The target is a GIY-YIG domain-containing protein from Pseudomonadota: MVNLLTGVAKAAKKRAQTDAIQPVVEFFQIRPTSVRNGSNWRIFDEGKGDSSHPYLAGLKRELEAHRGIYIFYDSRGRALYVGKTKSQSLWKEINLAYNRDRDPQVQKILRVQHPERRQDFRTADEMRRQIRPVSVRLHELAEYVSAYRVAEDMIVDIESLLIRSFPNDLLNKKIENLTWK

The starting design is a 71-residue minibinder: MKNYEKFEGKEAEVRIKLRAINKKTGESKYNEFSGYFSKRSLEVFEQFLEIRFGRDEDTKLEIEVEDLREQ

Predicted starting complex, target first:
């Protein structure tokens, strides 16, 4: 569980509302929506026309309008990945990141590699190579996403600070190798 | 905690110390790192911390910025 600020909050309260960083959404619970027959996923589908979900449509509009940083979280609320976008909208970049197979940014996770051929089941003691590391997408791990619009000249610095601030919660390799004494 | 106003628009090597304290038990978690940051980027980082963590009434998060140029 990540703890909230009270002492710093009083000093920075008014400045946080106006200038360099504003939340678009925090801890949005992802609603994985299949596209291209399951080969890709979106973090949600707002619907079309009269069936459009007004909250999701508004959220998409805000994500399309802004650049900044985003944070994916797992089902326990632990941060999995911090990312940024300067050139593309948050909507586009978040969905690209959600689907991206990135060995350096997503830890390989041991998964049982099941036979691809039709064959009889055999127990783990009977098959030697049931588990091997495979790359995973954030689509397979993430439950929540937060997004913040950030002034263009600050995006890189803020991403760096965030990645370094929470090393035990992030899967980025830079964070995994931080040593604290 | 060092005063950011001394940075005068330049980046400086600083050590950032973060401590999360449970107000009910006194237990804490601690993280620190160093890097080169400007006054503005540190101010925006504090704004993020307020946005992300400012609603937790049971937890105090302390930030300290140490100017390493004077070490």
């Amino acid at each position: 569980m990540v703890n909230l600020l009270t002492g710093v909050a009083k000093a920075a309260k008014k400045r946080a509302q106006t200038d360099a960083i504003q939340p678009v959404v925090e801890f949005f619970q992802i609603r994985p929506t299949s596209v291209r027959n399951g080969s890709n996923w979106r973090i949600f589908d707002e619907g079309k026309g009269d069936s459009s979900h007004p909250y999701l449509a508004g959220l998409k509009r805000e994500l399309e309008a802004h650049r900044g940083i985003y944070i994916f979280y797992d089902s326990r609320g632990r941060a999995l990945y911090v990312g940024k976008t300067k050139s593309q909208s948050l909507w586009k970049e978040i969905n690209l990141a959600y689907n991206r197979d990135r060995d350096p940014q997503v830890q390989k996770i041991l998964r049982v590699q099941h036979p691809e051929r039709r064959q009889d089941f055999r127990t783990a003691d009977e098959m030697r190579r049931q588990i091997r590391p495979v790359s995973v997408r954030l689509h397979e791990l993430a439950e929540y996403v937060s997004a913040y619009r950030v002034a263009e000249d600050m995006i890189v610095d803020i991403e760096s600070l965030l990645i370094r601030s929470f090393p035990n919660d992030l899967l980025n390799k830079k964070i995994e190798n931080l040593t604290w004494k | 905690m060092k005063n950011y106003e001394k940075f005068e628009g330049k980046e400086a090597e600083v050590r950032i110390k973060l401590r999360a304290i449970n107000k009910k038990t006194g237990e804490s978690k601690y993280n620190e790192f160093s890097g080169y940051f400007s006054k503005r980027s540190l101010e925006v980082f504090e704004q993020f911390l307020e946005i992300r963590f400012g609603r937790d009434e049971d937890t105090k998060l302390e930030i300290e910025v140490e100017d390493l140029r004077e070490q």

The site centers on a helical stretch of the target, where hydrophobic Met154, Ile158, Leu161 and Leu162 lie among polar Asp153, Asp157, Arg164 and Ser165. The binder rests its helix here, reaching across to target Ile21 and Phe27, and lays its second strand alongside. Every structure and outcome below is a computed prediction, plausible but never measured.

## Mutant 1: Position 61

Changing binder Leu61 to Ile brings a gain in predicted affinity. The leucine, on the third strand, only grazes target Val8, and the isoleucine has no lasting contact. The binder shifts its position, but the contacts don't explain the gain. This mutant becomes the parent, the design on which further substitutions are made.

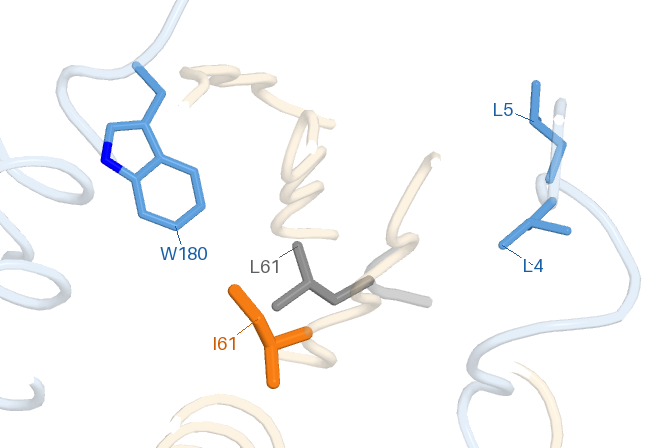
Leu61 to Ile, with the old side chain gray, the new one orange, and target Leu4, Leu5 and Trp180 blue. Only one of the repeated predictions is pictured each time, with dashes for its possible hydrogen bonds; only those that persist from model to model count as bonds in the text.

## Mutant 2: Positions 48, 51, 66 and 70

Modeling suggests that Phe48 to His, Ile51 to Leu, Glu66 to Asp and Glu70 to Lys together loosen binding greatly. In the parent's helix, Phe48 sits against target Ile21, Ile71, Tyr148 and Leu162, and Ile51 against Ile21, Pro23 and Tyr148. Neither glutamate holds the target. No reliable complex emerges for the mutant, though a polar histidine in that greasy patch is a reasonable suspect.

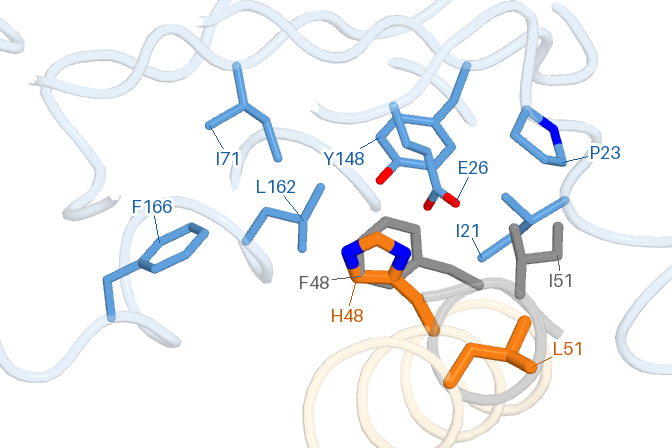
Phe48 to His and Ile51 to Leu, with target Ile21, Pro23, Ile71, Tyr148 and Leu162.

## Mutant 3: Positions 19, 22, 52 and 63

With Arg19 to Ile, Asn22 to His, Arg52 to Trp and Ile63 to Leu, the binder is predicted to hold far less tightly than the parent. Of the original residues, only Arg52 steadily touches the target, at Phe27. Tryptophan may fit poorly there, or the other substitutions may upset the binder's strands. The mutant's placement is too uncertain to tell.

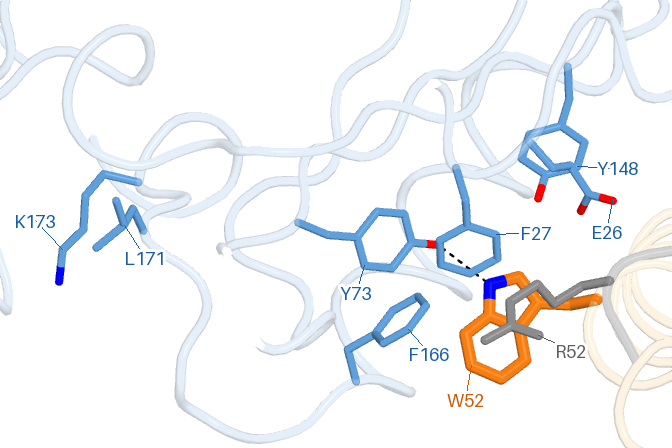
Arg52 to Trp, with target Glu26, Phe27 and Tyr73.

## Mutant 4: Position 40

What Arg40 to Phe produces is weaker predicted binding. This helix arginine forms a salt bridge with target Asp153 and leans on Met154, while phenylalanine keeps only the methionine contact. The binder shifts and picks up contacts with target Asp157 and Gln17, which apparently fail to repay the lost charge pair.

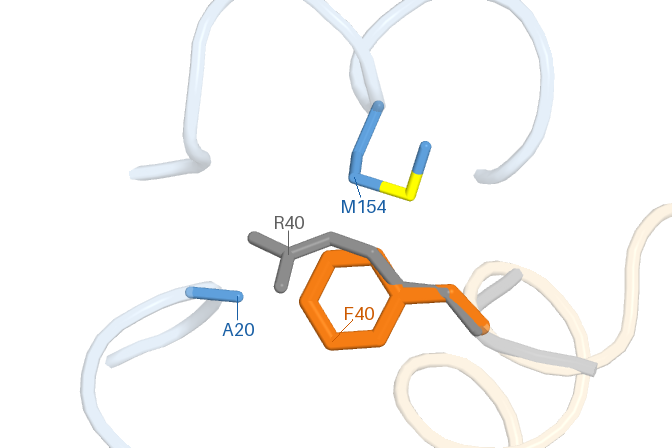
Arg40 to Phe, with target Ala20 and Met154 and the old binder overlaid on the new pose.

## Mutant 5: Positions 36 and 37

Carrying Tyr36 to Asp and Phe37 to Tyr, the modeled complex appears more stable than the parent's. Both sit on the second strand, where position 36 has no steady contact before or after. Tyr37 keeps phenylalanine's contact with target Leu161, adds one with Asp157 and hydrogen bonds to Ser160. A ring tipped with a hydroxyl plausibly suits this border between greasy and polar surface.

As the binder resettles, its Ser41 also hydrogen bonds to target Asp157, and its Gln47 meets target Ile21. Both substitutions carry forward.

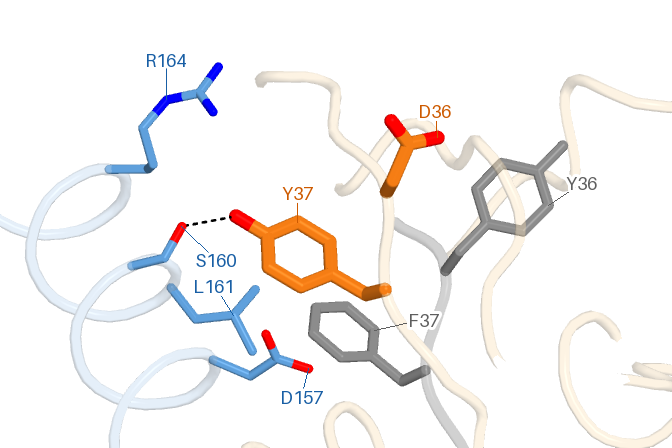
Phe37 to Tyr and Tyr36 to Asp, with target Asp157, Ser160, Leu161 and Arg164.

## Mutant 6: Positions 11, 18, 48 and 53

Combining Glu11 to Met, Leu18 to Asp, Phe48 to Trp and Phe53 to Leu severely impairs predicted binding. In the parent, Glu11 lies near target Asp157, Leu18 and Phe53 brush Ser165 and Phe166 respectively, and Phe48 occupies its hydrophobic patch. Tryptophan may be too bulky there, or Asp18 may disturb the binder's first strand, but there is no dependable complex to inspect.

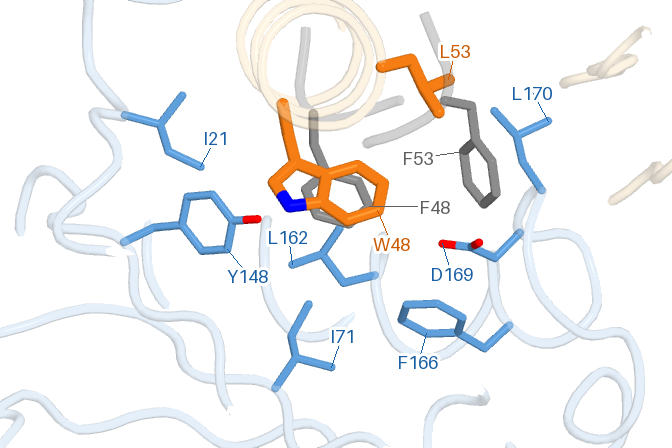
Phe48 to Trp and Phe53 to Leu, with target Ile21, Tyr148, Leu162 and Phe166.

## Mutant 7: Position 30

Tyr30 to Ser leaves predicted affinity about level. The tyrosine, on the second strand, has no steady target partner, and serine merely skims target Leu178. The parent stays.

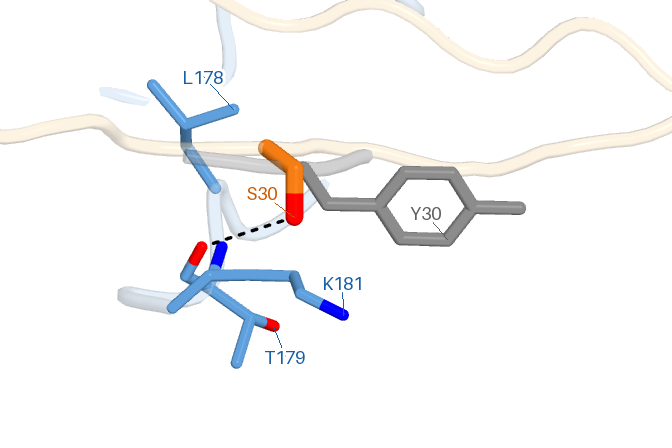
Tyr30 to Ser, with target Leu178, Thr179 and Lys181.

## Mutant 8: Positions 7, 11, 30 and 46

The modeled complex suggests that Phe7 to Leu, Glu11 to Ala, Tyr30 to Ser and Glu46 to Asp together tighten binding. None of the new side chains steadily touches the target, and Glu46's contact with target Leu4 disappears. Ala11 does remove a negative charge from a binder loop near target Asp157, which may ease repulsion, although its effect is not isolated.

Elsewhere, binder Lys29, Asn31 and Leu49 gain contacts with target Leu170, Pro167 and Phe166, respectively. All four substitutions join the parent.

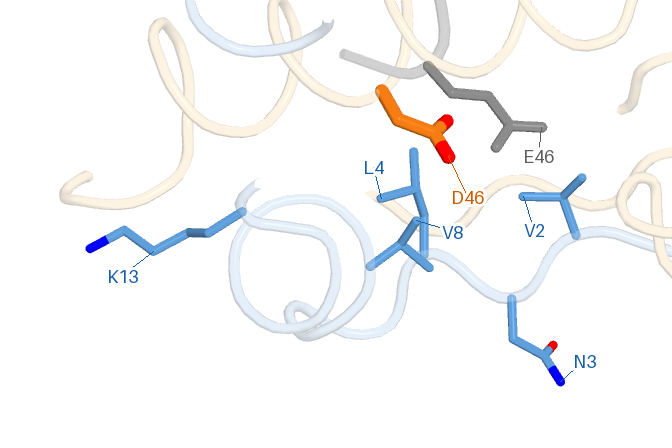
Glu46 to Asp, with target Leu4, Val8 and Lys13.

## Mutant 9: Position 16

The Ile16 to Val mutant is expected to bind about as tightly as the parent. Shortening this first-strand residue removes a faint touch on target Leu161. The binder also shifts and gives up contacts with target Leu170 and Pro167, so these seem to count for little. Ile16 is retained.

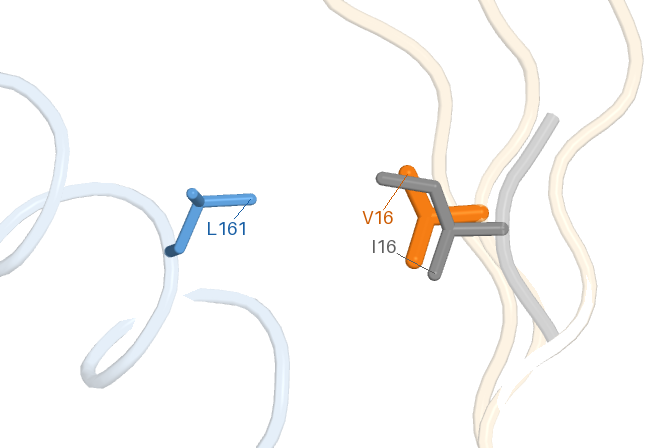
Ile16 to Val, with target Leu161.

## Mutant 10: Positions 16 and 34

Pairing Ile16 to Val with Ser34 to Asp produces essentially unaltered predicted binding. Binder residue 34 hydrogen bonds to target Arg164 through its backbone, which serine and aspartate both provide. Val16 again loses target Leu161, and the shifted binder sheds contacts with Leu170 and Ile21. Neither substitution is kept.

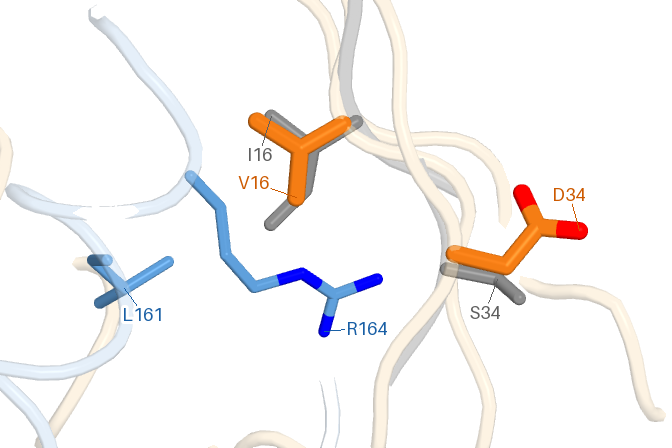
Ser34 to Asp and Ile16 to Val, with target Leu161 and Arg164.

## Mutant 11: Position 30 again

With Ser30 to Tyr, the computed complex looks about as stable as the parent's. Neither side chain engages the target steadily, though binder Asn31 loses its contact with target Pro167. The swap has now made little difference in either direction, and Ser30 stays.

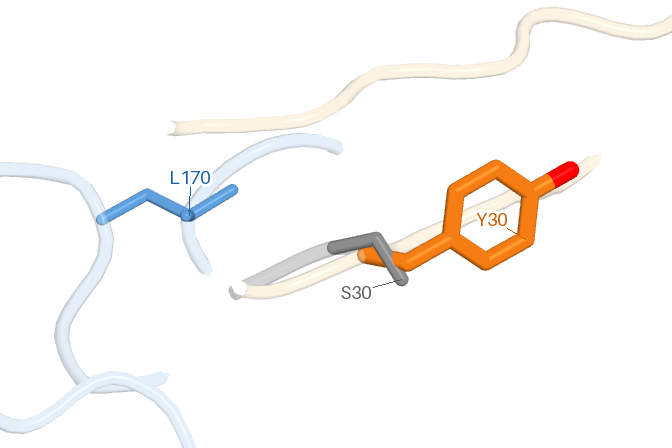
Ser30 to Tyr, with target Leu170.

## Mutant 12: Positions 43, 52, 53 and 60

Glu43 to Gln, Arg52 to Asp, Phe53 to Leu and Lys60 to Leu jointly impair predicted binding. Positions 43 and 60 stay off the interface. Arg52 rests against target Phe27, which the short aspartate hardly reaches. Leu53 keeps target Phe166, trades Leu171 for Ile71 and makes a backbone hydrogen bond to Tyr73.

The binder moves, gaining contacts at target Trp180 and Lys181 but losing the hydrogen bond from its Asn31 to the target's Ser165 backbone. No single substitution can be blamed.

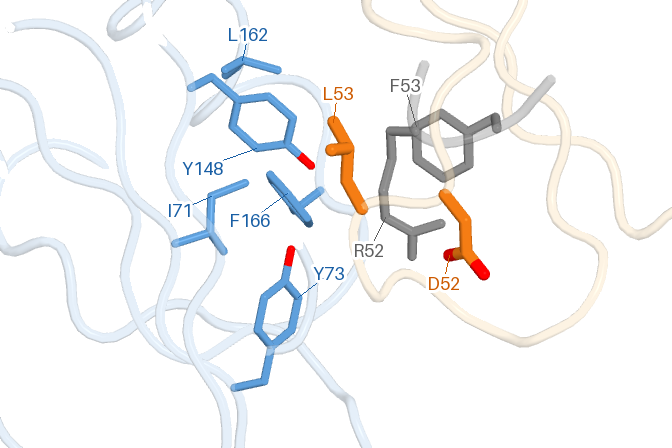
Phe53 to Leu and Arg52 to Asp, with target Ile71, Tyr73 and Phe166 and the old binder overlaid on the new pose.

## Mutant 13: Positions 8 and 37

Glu8 to Ser with Tyr37 to Phe gives a loss in predicted affinity. Loop position 8 has no steady contact either way. Phe37 touches target Ser160 and Leu161 but lacks the hydroxyl for a hydrogen bond, a likely cost. The shifted binder gains a salt bridge from its Arg55 to target Glu26, while its Asn31 lets go of target Ser165 and Pro167.

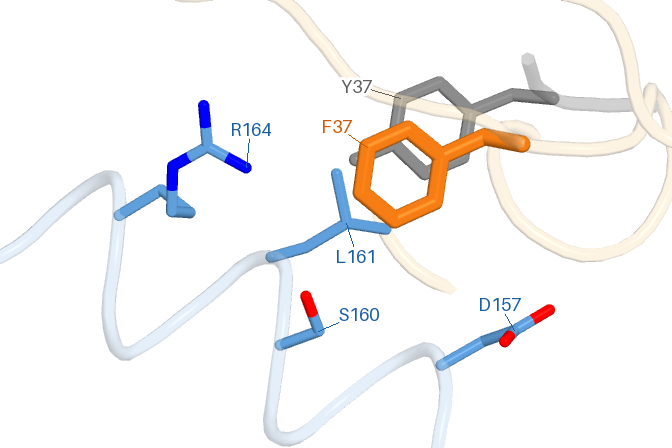
Tyr37 to Phe, with target Asp157, Ser160, Leu161 and Arg164.

## Mutant 14: Positions 18 and 50

The model suggests that Leu18 to Lys with Glu50 to Arg loosens binding. Lys18 keeps leucine's contact with target Ser165 and adds a hydrogen bond to its backbone, while position 50 remains unengaged. However, binder Asn31 loses its own bond to that backbone, and binder Leu49 leaves target Phe166. The new hydrogen bond may simply displace an existing one.

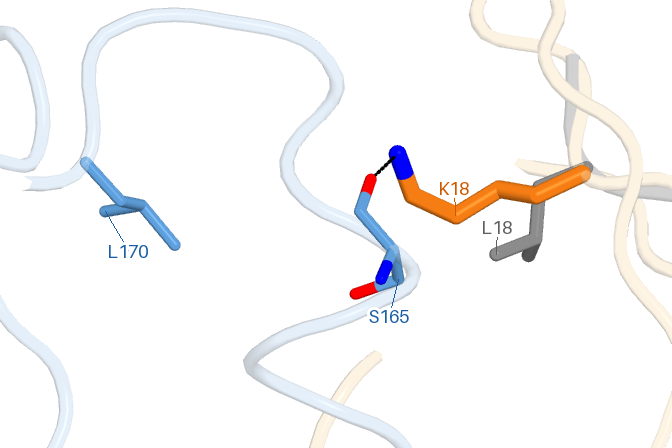
Leu18 to Lys, with target Ser165 and Leu170.

## Mutant 15: Position 37

With Tyr37 to Phe alone, the binder is predicted to hold less tightly than the parent. The ring keeps target Leu161 but loses Asp157 and the hydrogen bond to Ser160. Contacts with target Ser165, Pro167 and Leu170 also slip as the binder moves. Since only a hydroxyl has been removed, this is the clearest evidence that it matters, perhaps by holding the second strand in place.

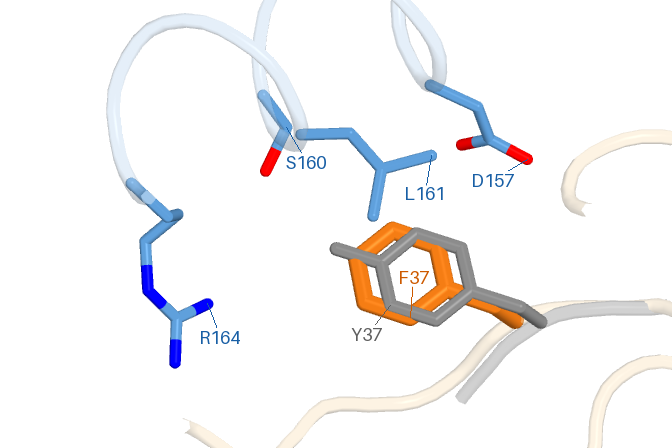
Tyr37 to Phe, shown against target Asp157, Ser160, Leu161 and Arg164.

## Mutant 16: Positions 29, 45, 46 and 49

Lys29 to Tyr, Phe45 to Leu, Asp46 to Glu and Leu49 to Trp produce far weaker predicted binding. Phe45 spans target Leu161, Leu162 and Phe166, whereas leucine reaches only Leu161. Trp49 gives up Phe166 and just grazes Ser165. Tyr29 exchanges target Leu170 for Pro167 and a hydrogen bond to the Ser165 backbone, and position 46 stays unengaged.

The binder shifts, breaking the bond from its Tyr37 to target Ser160. Poorer hydrophobic packing along the helix is a plausible cause of the drop.

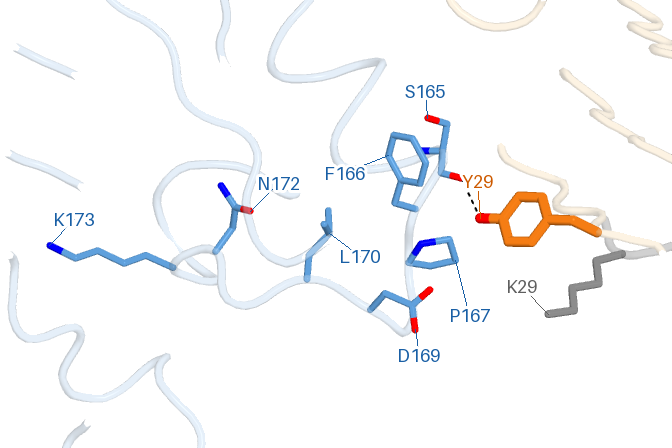
Lys29 to Tyr, with target Ser165, Pro167 and Leu170.

## What this target wants

The best design is mutant 8, which is predicted to bind far better than the start: MKNYEKLEGKAAEVRIKLRAINKKTGESKSNEFSGDYSKRSLEVFDQFLEIRFGRDEDTKIEIEVEDLREQ

It carries Phe7 to Leu, Glu11 to Ala, Tyr30 to Ser, Tyr36 to Asp, Phe37 to Tyr, Glu46 to Asp and Leu61 to Ile.

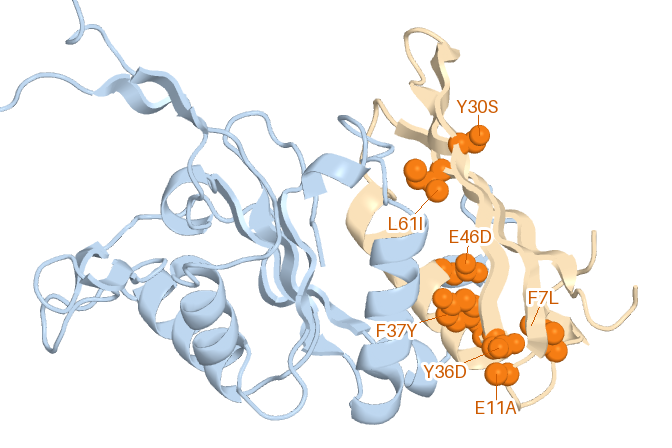
The final complex, with the target pale blue, the binder pale orange and side chains that differ from the start as orange spheres.

The predictions favor a binder helix with a hydrophobic face. Val44, Phe45, Phe48, Leu49, Ile51 and Phe53 cover the target around Ile21, Leu161, Leu162 and Phe166. Long, positive side chains flank that face, with Arg40 pairing with target Asp153 and Arg52 lying against Phe27.

On the second strand, they favor tyrosine at 37, its ring on target Leu161 and its hydroxyl at Ser160. Binder Phe33 adds packing, while Asn31 and the backbone of residue 34 supply hydrogen bonds around target Arg164 and Ser165. Positions 16, 30 and 34 tolerate the swaps tried.

The clearest things to avoid are removing Tyr37's hydroxyl and trading Arg40 for phenylalanine. Less certainly, since the evidence comes from combined substitutions, the predictions argue against replacing binder Phe45, Phe48 or Arg52, or leaving a negative charge at position 11 beside target Asp157.